The target is riboflavin synthase from Aquifex aeolicus.

Target sequence: MFTGLVEDLGKVKNLTLSSKGAKLSVETKLEDVKLGDSVSVNGACLTVVDIKSSTLTFDVSPETLKRTNLGKLKTGDYVNLERALRVGERLGGHIVQGHVDFTAPVKSFNFLGEHYELVIEIPEEWSIYVVEKGSIALDGISLTVNYVKENKVFINIIPHTYKSTNLQFKKVGDLLNVETDILGKYVINYLNKLKKKEDIFKEFLKW

Starting minibinder sequence: SAEEARWRFDIQLEILEQYKEYFVRVQGNDELQEGTSKVFMMFADLVERTLKENKELSEEDKRRLQRRLDRLKREMRELYREFQERKRRRQ

The predicted pose of the binder on its target:
């Protein structure tokens, strides 16, 4: 479980593709990371399989490569990093599983004098999970939806978030990993299904 | 351990707080507001049951966590009453 509060901008050292997925190596300032730990990389939950000095290496499954922008990473690219929530820590943003739902292209990204306006285009079938003033995770960043118009999602980005994350490098047409708010998923699942109500909270009870 | 149990319940209560905030945020969508209040109460009842059944927490910890849960339930009930009143006036 993650919060969508990015802890570091990691730098990609290498991405090696194979028939069994990929190995991704990222240089980072993150501390207290061990083999087997979960780390969010652009909002995708990955397991640390090797540590050399300040470089973390992850195995990336073929499914994760298909669902995310990770397969497009090149040496020198920046990725948003967050360690998994640890005992004693609070939810600072919102609940982020690190299970990317889809990728969405940037349609516009403009500075409006006091903040940036980011517009993304989402698949129509996902629009019911995105609500005005609700939470959304973009490349692992917890953000507030300003409003939704058809299948376009409008998000206000404060300068601190722009400068401290990989958003500063995104251009029109770039893909962002999207995870819709799990709270909304459970509400909609309830409205569509009235059976096994207690099972819908299994993820929350693991903590 | 008791520390881990306290932390798990603290997180579950934070999730309930976020559902309460989500209820307010989806104002204007009656179906989502109704669904959110139901999900909140279902989860609150589950948290209450697991809290009472917990064997790692002291009775003092259980009382403290129960008071937080009771407050959240009262706040959600008040928000739901306000929602119902607004919905009725639109008819």
């Amino acid at each position: 479980m993650f919060t969508g509060l990015v802890e570091d901008l990691g730098k990609v050292k290498n991405l090696t593709l194979s028939s069994k997925g990929a190995k991704l190596s990222v240089e980072t300032k993150l501390e207290d990371v061990k083999l087997g730990d979960s780390v969010s990389v652009n909002g995708a939950c990955l397991t640390v399989v090797d540590i050399k000095s300040s470089t973390l290496t992850f195995d990336v499954s073929p499914e994760t490569l298909k669902r995310t922008n990770l397969g497009k990473l090149k040496t020198g690219d920046y990725v948003n990093l967050e360690r998994a929530l640890r005992v004693g820590e609070r939810l600072g943003g919102h609940i982020v599983q690190g299970h990317v739902d889809f990728t969405a292209p940037v349609k516009s990204f403009n500075f409006l004098g006091e903040h940036y306006e980011l517009v993304i285009e989402i698949p129509e079938e996902w629009s019911i999970y995105v609500v005005e003033k609700g939470s959304i995770a973009l490349d692992g960043i917890s953000l507030t939806v300003n409003y939704v118009k058809e299948n376009k999602v409008f998000i206000n980005i404060i300068p601190h978030t722009y400068k401290s994350t990989n958003l500063q490098f995104k251009k029109v047409g770039d893909l962002l990993n999207v995870e819709t708010d799990i709270l909304g998923k459970y509400v909609i699942n309830y409205l569509n299904k009235l059976k096994k109500k207690e099972d819908i909270f299994k993820e929350f009870l693991k903590w | 351990s008791a520390e881990e149990a306290r932390w798990r319940f603290d997180i579950q209560l934070e999730i309930l707080e976020q559902y309460k905030e989500y209820f307010v945020r989806v104002q204007g969508n009656d179906e989502l507001q109704e669904g959110t209040s139901k999900v909140f109460m279902m989860f609150a009842d589950l948290v209450e049951r697991t809290l009472k059944e917990n064997k790692e927490l002291s009775e003092e910890d259980k009382r403290r966590l129960q008071r937080r849960l009771d407050r959240l339930k009262r706040e959600m009930r008040e928000l739901y009453r306000e929602f119902q009143e607004r919905k009725r006036r639109r008819q």

All structures here are computed, and the effects on binding are estimates that no experiment has tested.

The likely effect of Tyr19Trp with Thr50Arg is stronger binding. On the binder's first helix, Trp19 keeps the tyrosine's contacts with target Leu183 and Phe204, reaches Tyr186 and Phe201, and hydrogen-bonds to the Leu183 backbone. On the second helix, where Thr50 had no stable partner, Arg50 forms a salt bridge with target Glu198 and rests against Leu205. Either fuller hydrophobic coverage or the charge pair could help, and both mutations carry forward.

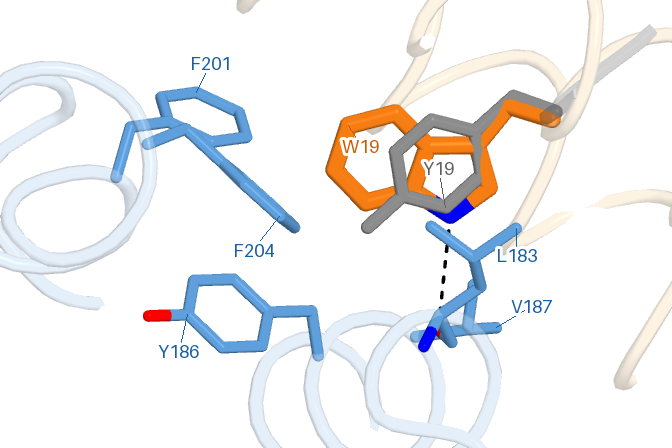
Tyr19Trp, with the old side chain gray, the new one orange, and target Leu183, Tyr186, Phe201 and Phe204 blue. Only one of the repeated predictions is pictured each time, with dashes for its possible hydrogen bonds; the description keeps to bonds found in a majority of the models.

Predicted binding after Arg8Leu and Ile15Gln is worse than that of the running best. Both first-helix positions keep their target partners: Trp207 for residue 8, Ile95 and Phe204 for residue 15. A polar amide between two hydrophobic side chains plausibly pays a price for shedding water, though the mutations are not tested separately.

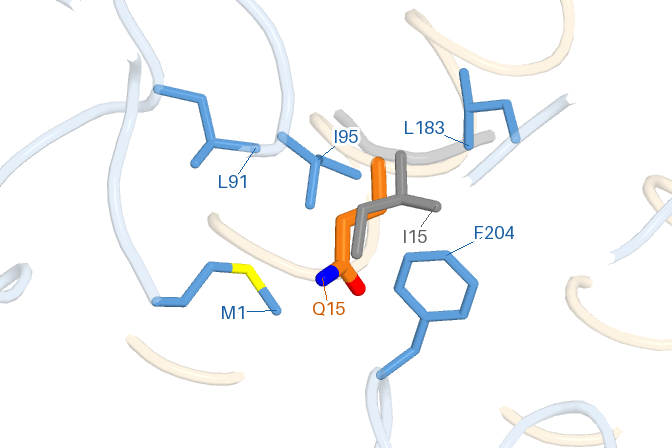
Ile15Gln beside target Ile95, Leu183 and Phe204.

The Arg8Met and Ile11Leu variant, modelled with the target, is seemingly no different as a binder. Met8 keeps the contact with target Trp207, while Leu11 adds target Leu85 and Trp207 to the isoleucine's contact with Leu91. The added contacts bring no evident gain, and the running best stands.

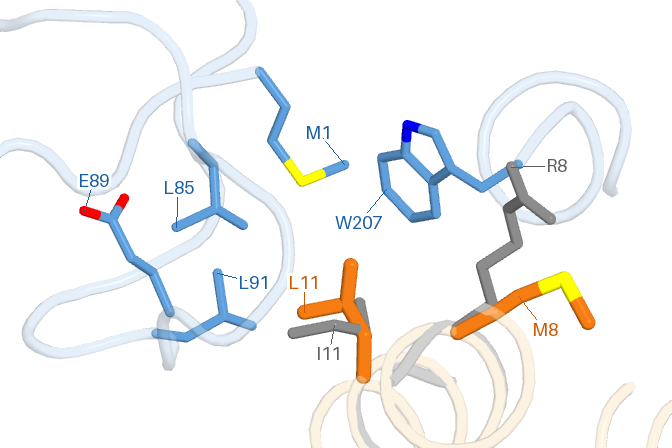
Ile11Leu and Arg8Met near target Leu85, Leu91 and Trp207.

With Trp19Phe and Leu46Ala, predicted engagement with the target intensifies. Phe19 retains target Leu183 and Phe204 but gives up Tyr186, Phe201 and the backbone hydrogen bond. Ala46, like the leucine, touches target Leu205, which binder Phe43 now also reaches. Smaller side chains may let the helices settle more comfortably against this hydrophobic surface. Both mutations are kept.

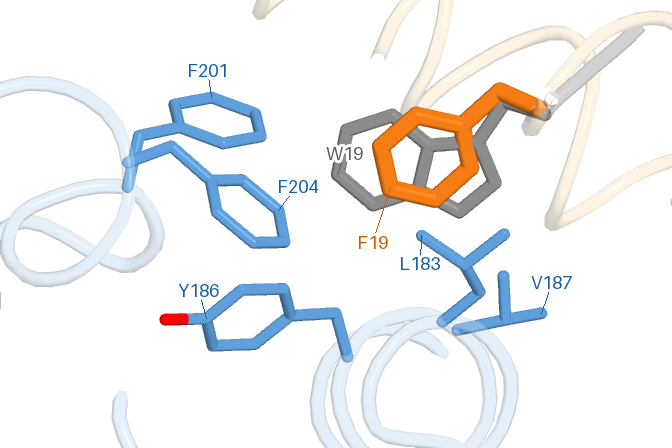
Trp19Phe among target Leu183, Tyr186, Phe201 and Phe204.

The expected effect of Thr36Trp with Val39Ile is much weaker binding. On the second helix, Trp36 extends beyond the threonine's partner, target Val187, to Leu183 and Gly184, while Ile39 keeps target Val187, Tyr190 and Phe201. Binder Phe19 loses target Phe204, and binder Tyr22 loses target Gly184, suggesting that added bulk disturbs a close fit. Neither mutation is kept.

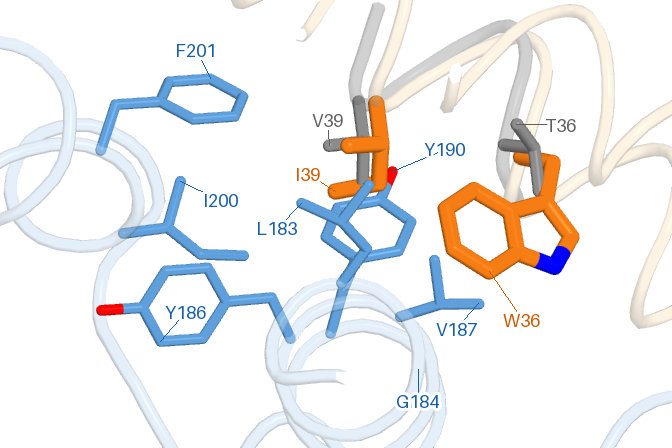
Val39Ile and Thr36Trp facing target Leu183, Gly184, Val187, Tyr190 and Phe201.

After Glu14Met and Arg25Phe, computed binding is on par with that of the running best. Met14 replaces a hydrogen bond to the target's Leu91 backbone with nonpolar contact. Phe25 likewise gives up a bond to the target's Lys133 backbone and lies against Lys133 and Gly134. Packing may offset the lost bonds, and the running best is unchanged.

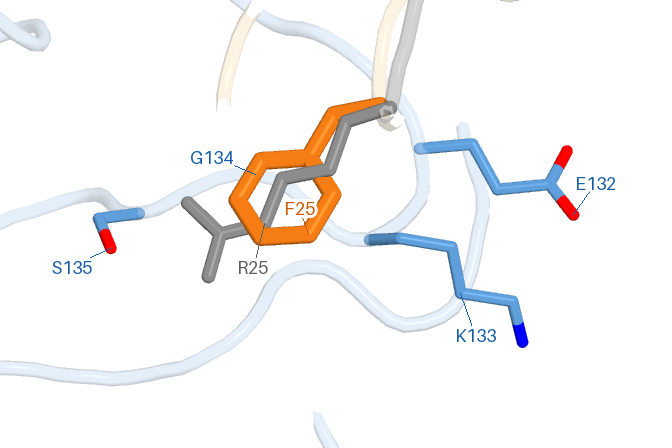
Arg25Phe alongside target Glu132, Lys133, Gly134 and Ser135.

Modelled in the complex, the Ile15Trp and Phe43Glu variant appears to be a weaker binder. Trp15 keeps target Ile95 but trades Phe204 for Leu183 and Tyr186. Glu43 only grazes target Tyr186, whereas the phenylalanine met Phe201, Phe204 and Leu205. A carboxylate suits that hydrophobic patch poorly, although the bulky Trp15 may share the blame.

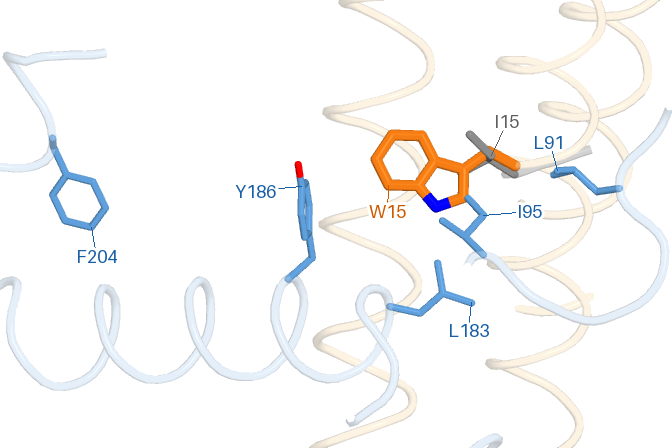
Ile15Trp near target Ile95, Leu183, Tyr186 and Phe204.

The Trp7Leu and Arg8Phe variant's engagement with the target is predicted to fade sharply. Trp7 spanned the target loop from Leu85 to Gly88, touched Trp207 and hydrogen-bonded to the Glu89 backbone; Leu7 reaches only Val87. Phe8 loses the arginine's hold on target Trp207, and the binder shifts position. This end of the first helix probably serves as an anchor.

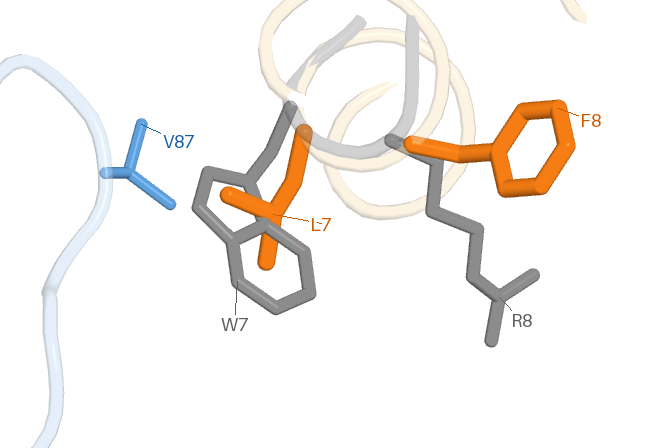
Trp7Leu and Arg8Phe by target Val87, with the old binder superimposed on the new pose.

Trp7Phe with Gly35Met is expected to make binding weaker. Of the tryptophan's target partners, Phe7 keeps only Val87, and its ring has no NH to offer the Glu89 backbone. Met35 settles against target Val187, Tyr190 and Leu191, which glycine hardly reached. An aromatic ring alone seems insufficient at position 7, though Met35 could also contribute to the loss.

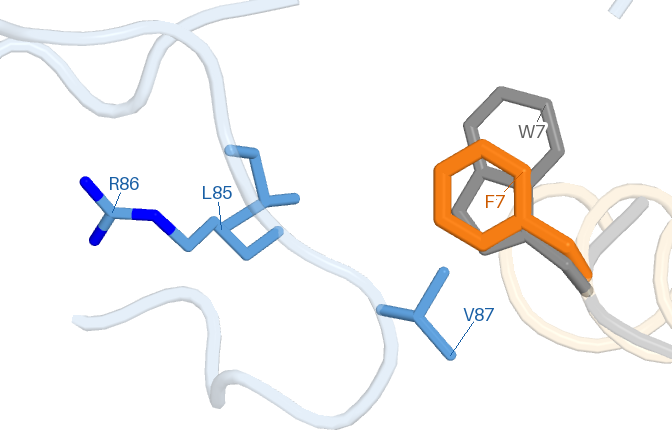
Trp7Phe by target Leu85, Arg86 and Val87, with the old binder overlaid on the new pose.

With Glu14Trp and Gly35Thr, modelled binding is worse than that of the running best. Trp14 exchanges the hydrogen bond to target Leu91 for contact with Leu91, His94 and Ile95, and Thr35 fills space beside target Val187, Tyr190 and Leu191. Meanwhile, binder Trp7 moves its backbone hydrogen bond from target Glu89 to Arg86, so the larger residues may unsettle the fit along the loop.

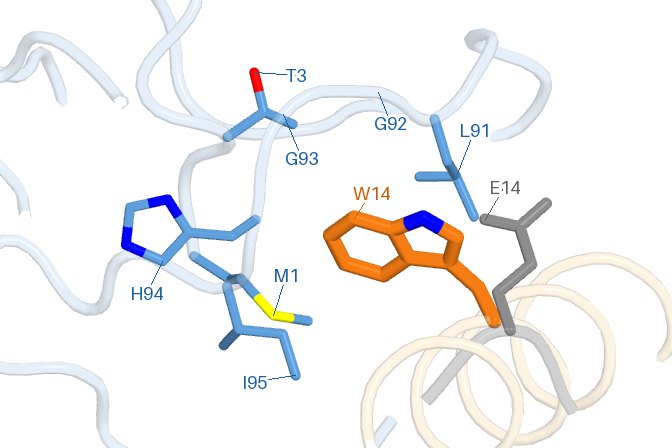
Glu14Trp next to target Leu91, His94 and Ile95.

The Arg8Val and Gln12Leu variant, as modelled, seems a weaker binder. Val8 still meets target Trp207. Leu12 lies against target Phe204 and Leu205 but cannot reproduce the glutamine's hydrogen bond to the Phe204 backbone. Binder Trp7 and Phe19 also lose target Trp207 and Phe204, respectively, and these losses may outweigh the new hydrophobic contact.

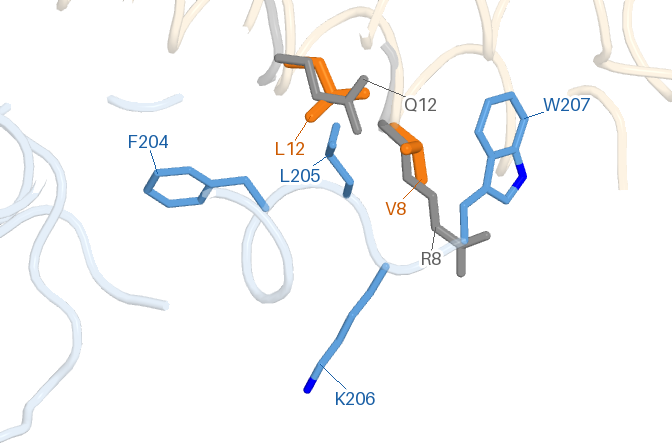
Gln12Leu and Arg8Val beside target Phe204, Leu205, Lys206 and Trp207.

With Arg50Lys and Glu78Arg, predicted engagement remains steady. Lys50 preserves the contact with target Leu205 and adds a hydrogen bond to its backbone. Position 78, on the binder's third helix, has no lasting target contact with either charge. A conservative swap and a change outside the interface fit this result, and neither is carried forward.

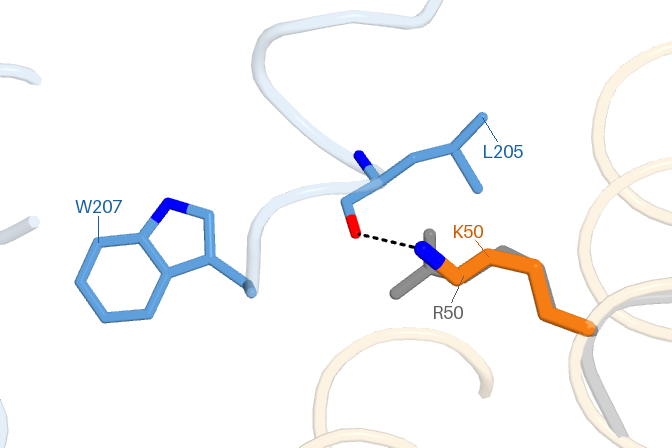
Arg50Lys near target Leu205 and Trp207.

The predicted effect of Phe19His with Arg25Ser is that binding weakens. His19 holds target Leu183 but loses Phe204. The short Ser25 only brushes target Val131, Glu132 and Lys133, without the arginine's backbone hydrogen bond. A more polar ring in a hydrophobic site, the lost reach, or both could be responsible.

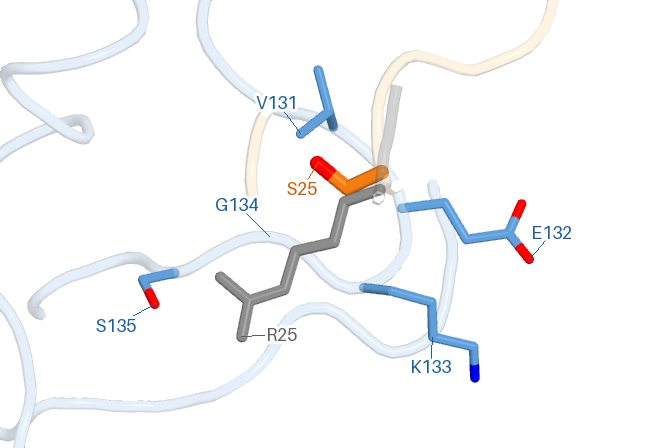
Arg25Ser facing target Val131 through Ser135.

Binding after Lys20Ala and Arg50Lys is computed to match that of the running best. Binder position 20 has no stable target partner before or after. Lys50 this time scarcely reaches target Leu205, suggesting that the exact contact there matters little. The running best stays.

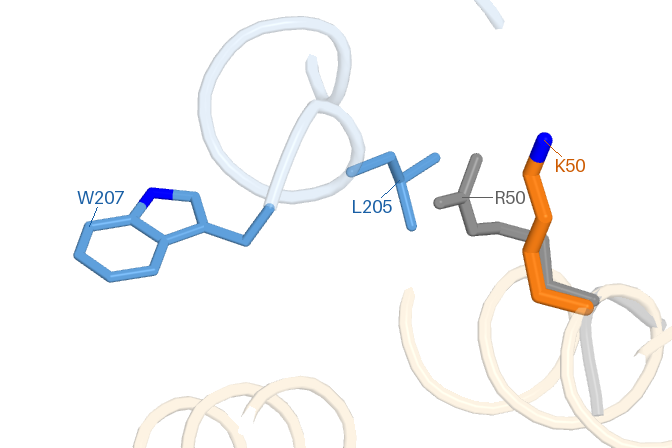
Arg50Lys with target Leu205 and Trp207.

In the modelled complex, the Leu32Ser and Val39Ile variant looks like a far weaker binder. Leu32 only skimmed target Val187, Ile188 and Leu191, and serine loses Ile188. Ile39 trades target Phe201 for Tyr186, while the distant binder residues Trp7 and Arg8 lose target Trp207. Both variants containing Val39Ile fare badly, which hints at crowding there, but neither isolates it.

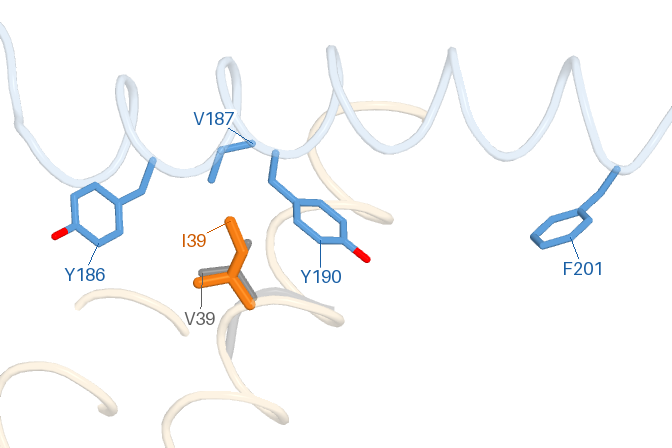
Val39Ile among target Tyr186, Val187, Tyr190 and Phe201.

The Arg8Tyr and Phe43Val variant's engagement is expected to fade. Tyr8 fails to keep the contact with target Trp207. Val43 leaves target Phe201, Phe204 and Leu205 and makes only glancing contact with Tyr186. Valine is hydrophobic but probably too short for this patch, though its effect cannot be separated from that of Tyr8.

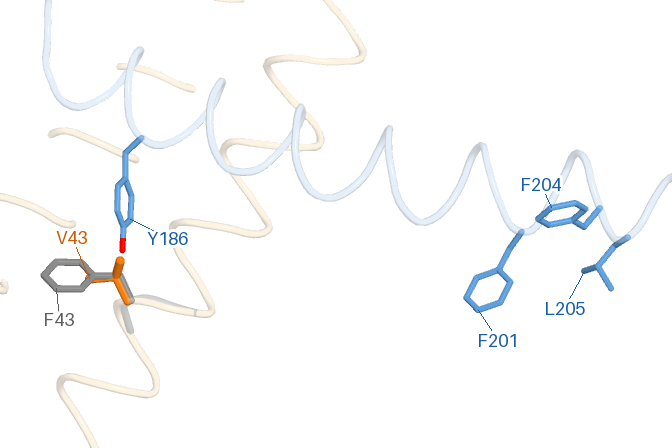
Phe43Val near target Tyr186, Phe201, Phe204 and Leu205.

The predicted effect of Gln18Lys with Glu31Arg is slightly stronger binding. Where Gln18 only brushed the target, Lys18 hydrogen-bonds to the backbones of target Leu91 and Gly93 and lies along Ile95. Arg31 keeps the glutamate's contact with target Leu191 and adds hydrogen bonds to that residue's backbone and to Asn192. Long hydrogen-bond donors plausibly suit the carbonyl oxygens at both sites, and both mutations are kept.

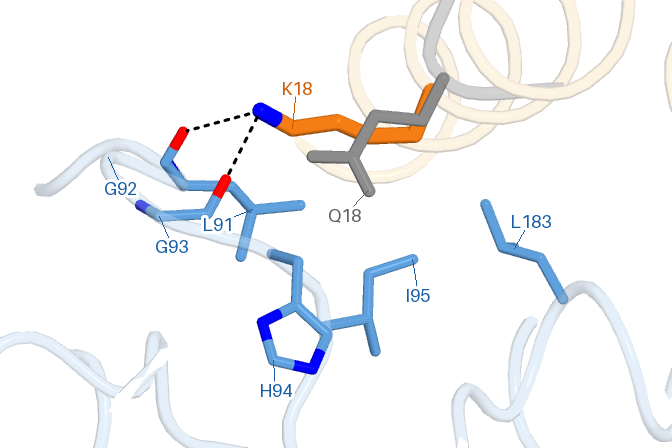
Gln18Lys beside target Leu91, Gly93 and Ile95.

This variant is the overall best and is predicted to bind far better than the starting design. It carries Gln18Lys, Tyr19Phe, Glu31Arg, Leu46Ala and Thr50Arg.

Final sequence: SAEEARWRFDIQLEILEKFKEYFVRVQGNDRLQEGTSKVFMMFADAVERRLKENKELSEEDKRRLQRRLDRLKREMRELYREFQERKRRRQ

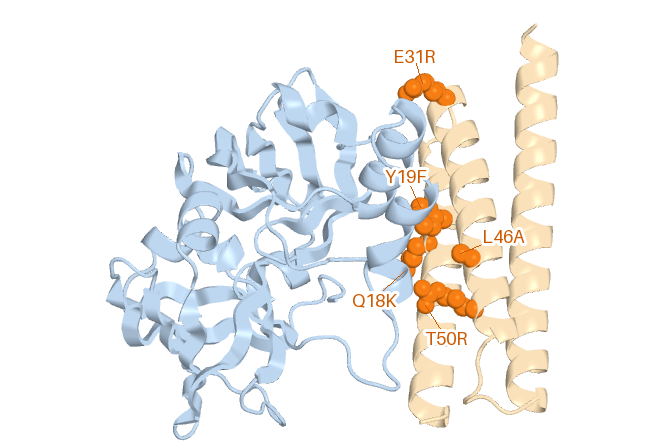
The final complex, with the target pale blue, the binder pale orange and side chains that differ from the start as orange spheres.

Since every variant changes two residues, preferences at single positions are inferences. The predictions favor tryptophan at binder position 7, covering the target's Leu85 to Glu89 loop and Trp207. They also favor a hydrophobic center of binder Ile15, Phe19 and Phe43 against target Ile95, Leu183, Phe201, Phe204 and Leu205, accompanied by a small Ala46. Binder Gly35, Thr36 and Val39, facing the target helix around Val187, appear best left compact.

Around that center, the predictions favor side chains that hydrogen-bond to the target backbone: Gln12, Lys18, Arg31 and a long basic residue at 50. Binder position 8 accepts flexible arginine or methionine against target Trp207, and mutations at 20 and 78 appear neutral. The changes to avoid in the binder are a smaller residue at 7 or 43, polar residues at 15, 19 or 43, aromatic rings at 8, and extra bulk at 35, 36 or 39, even where that bulk adds contacts.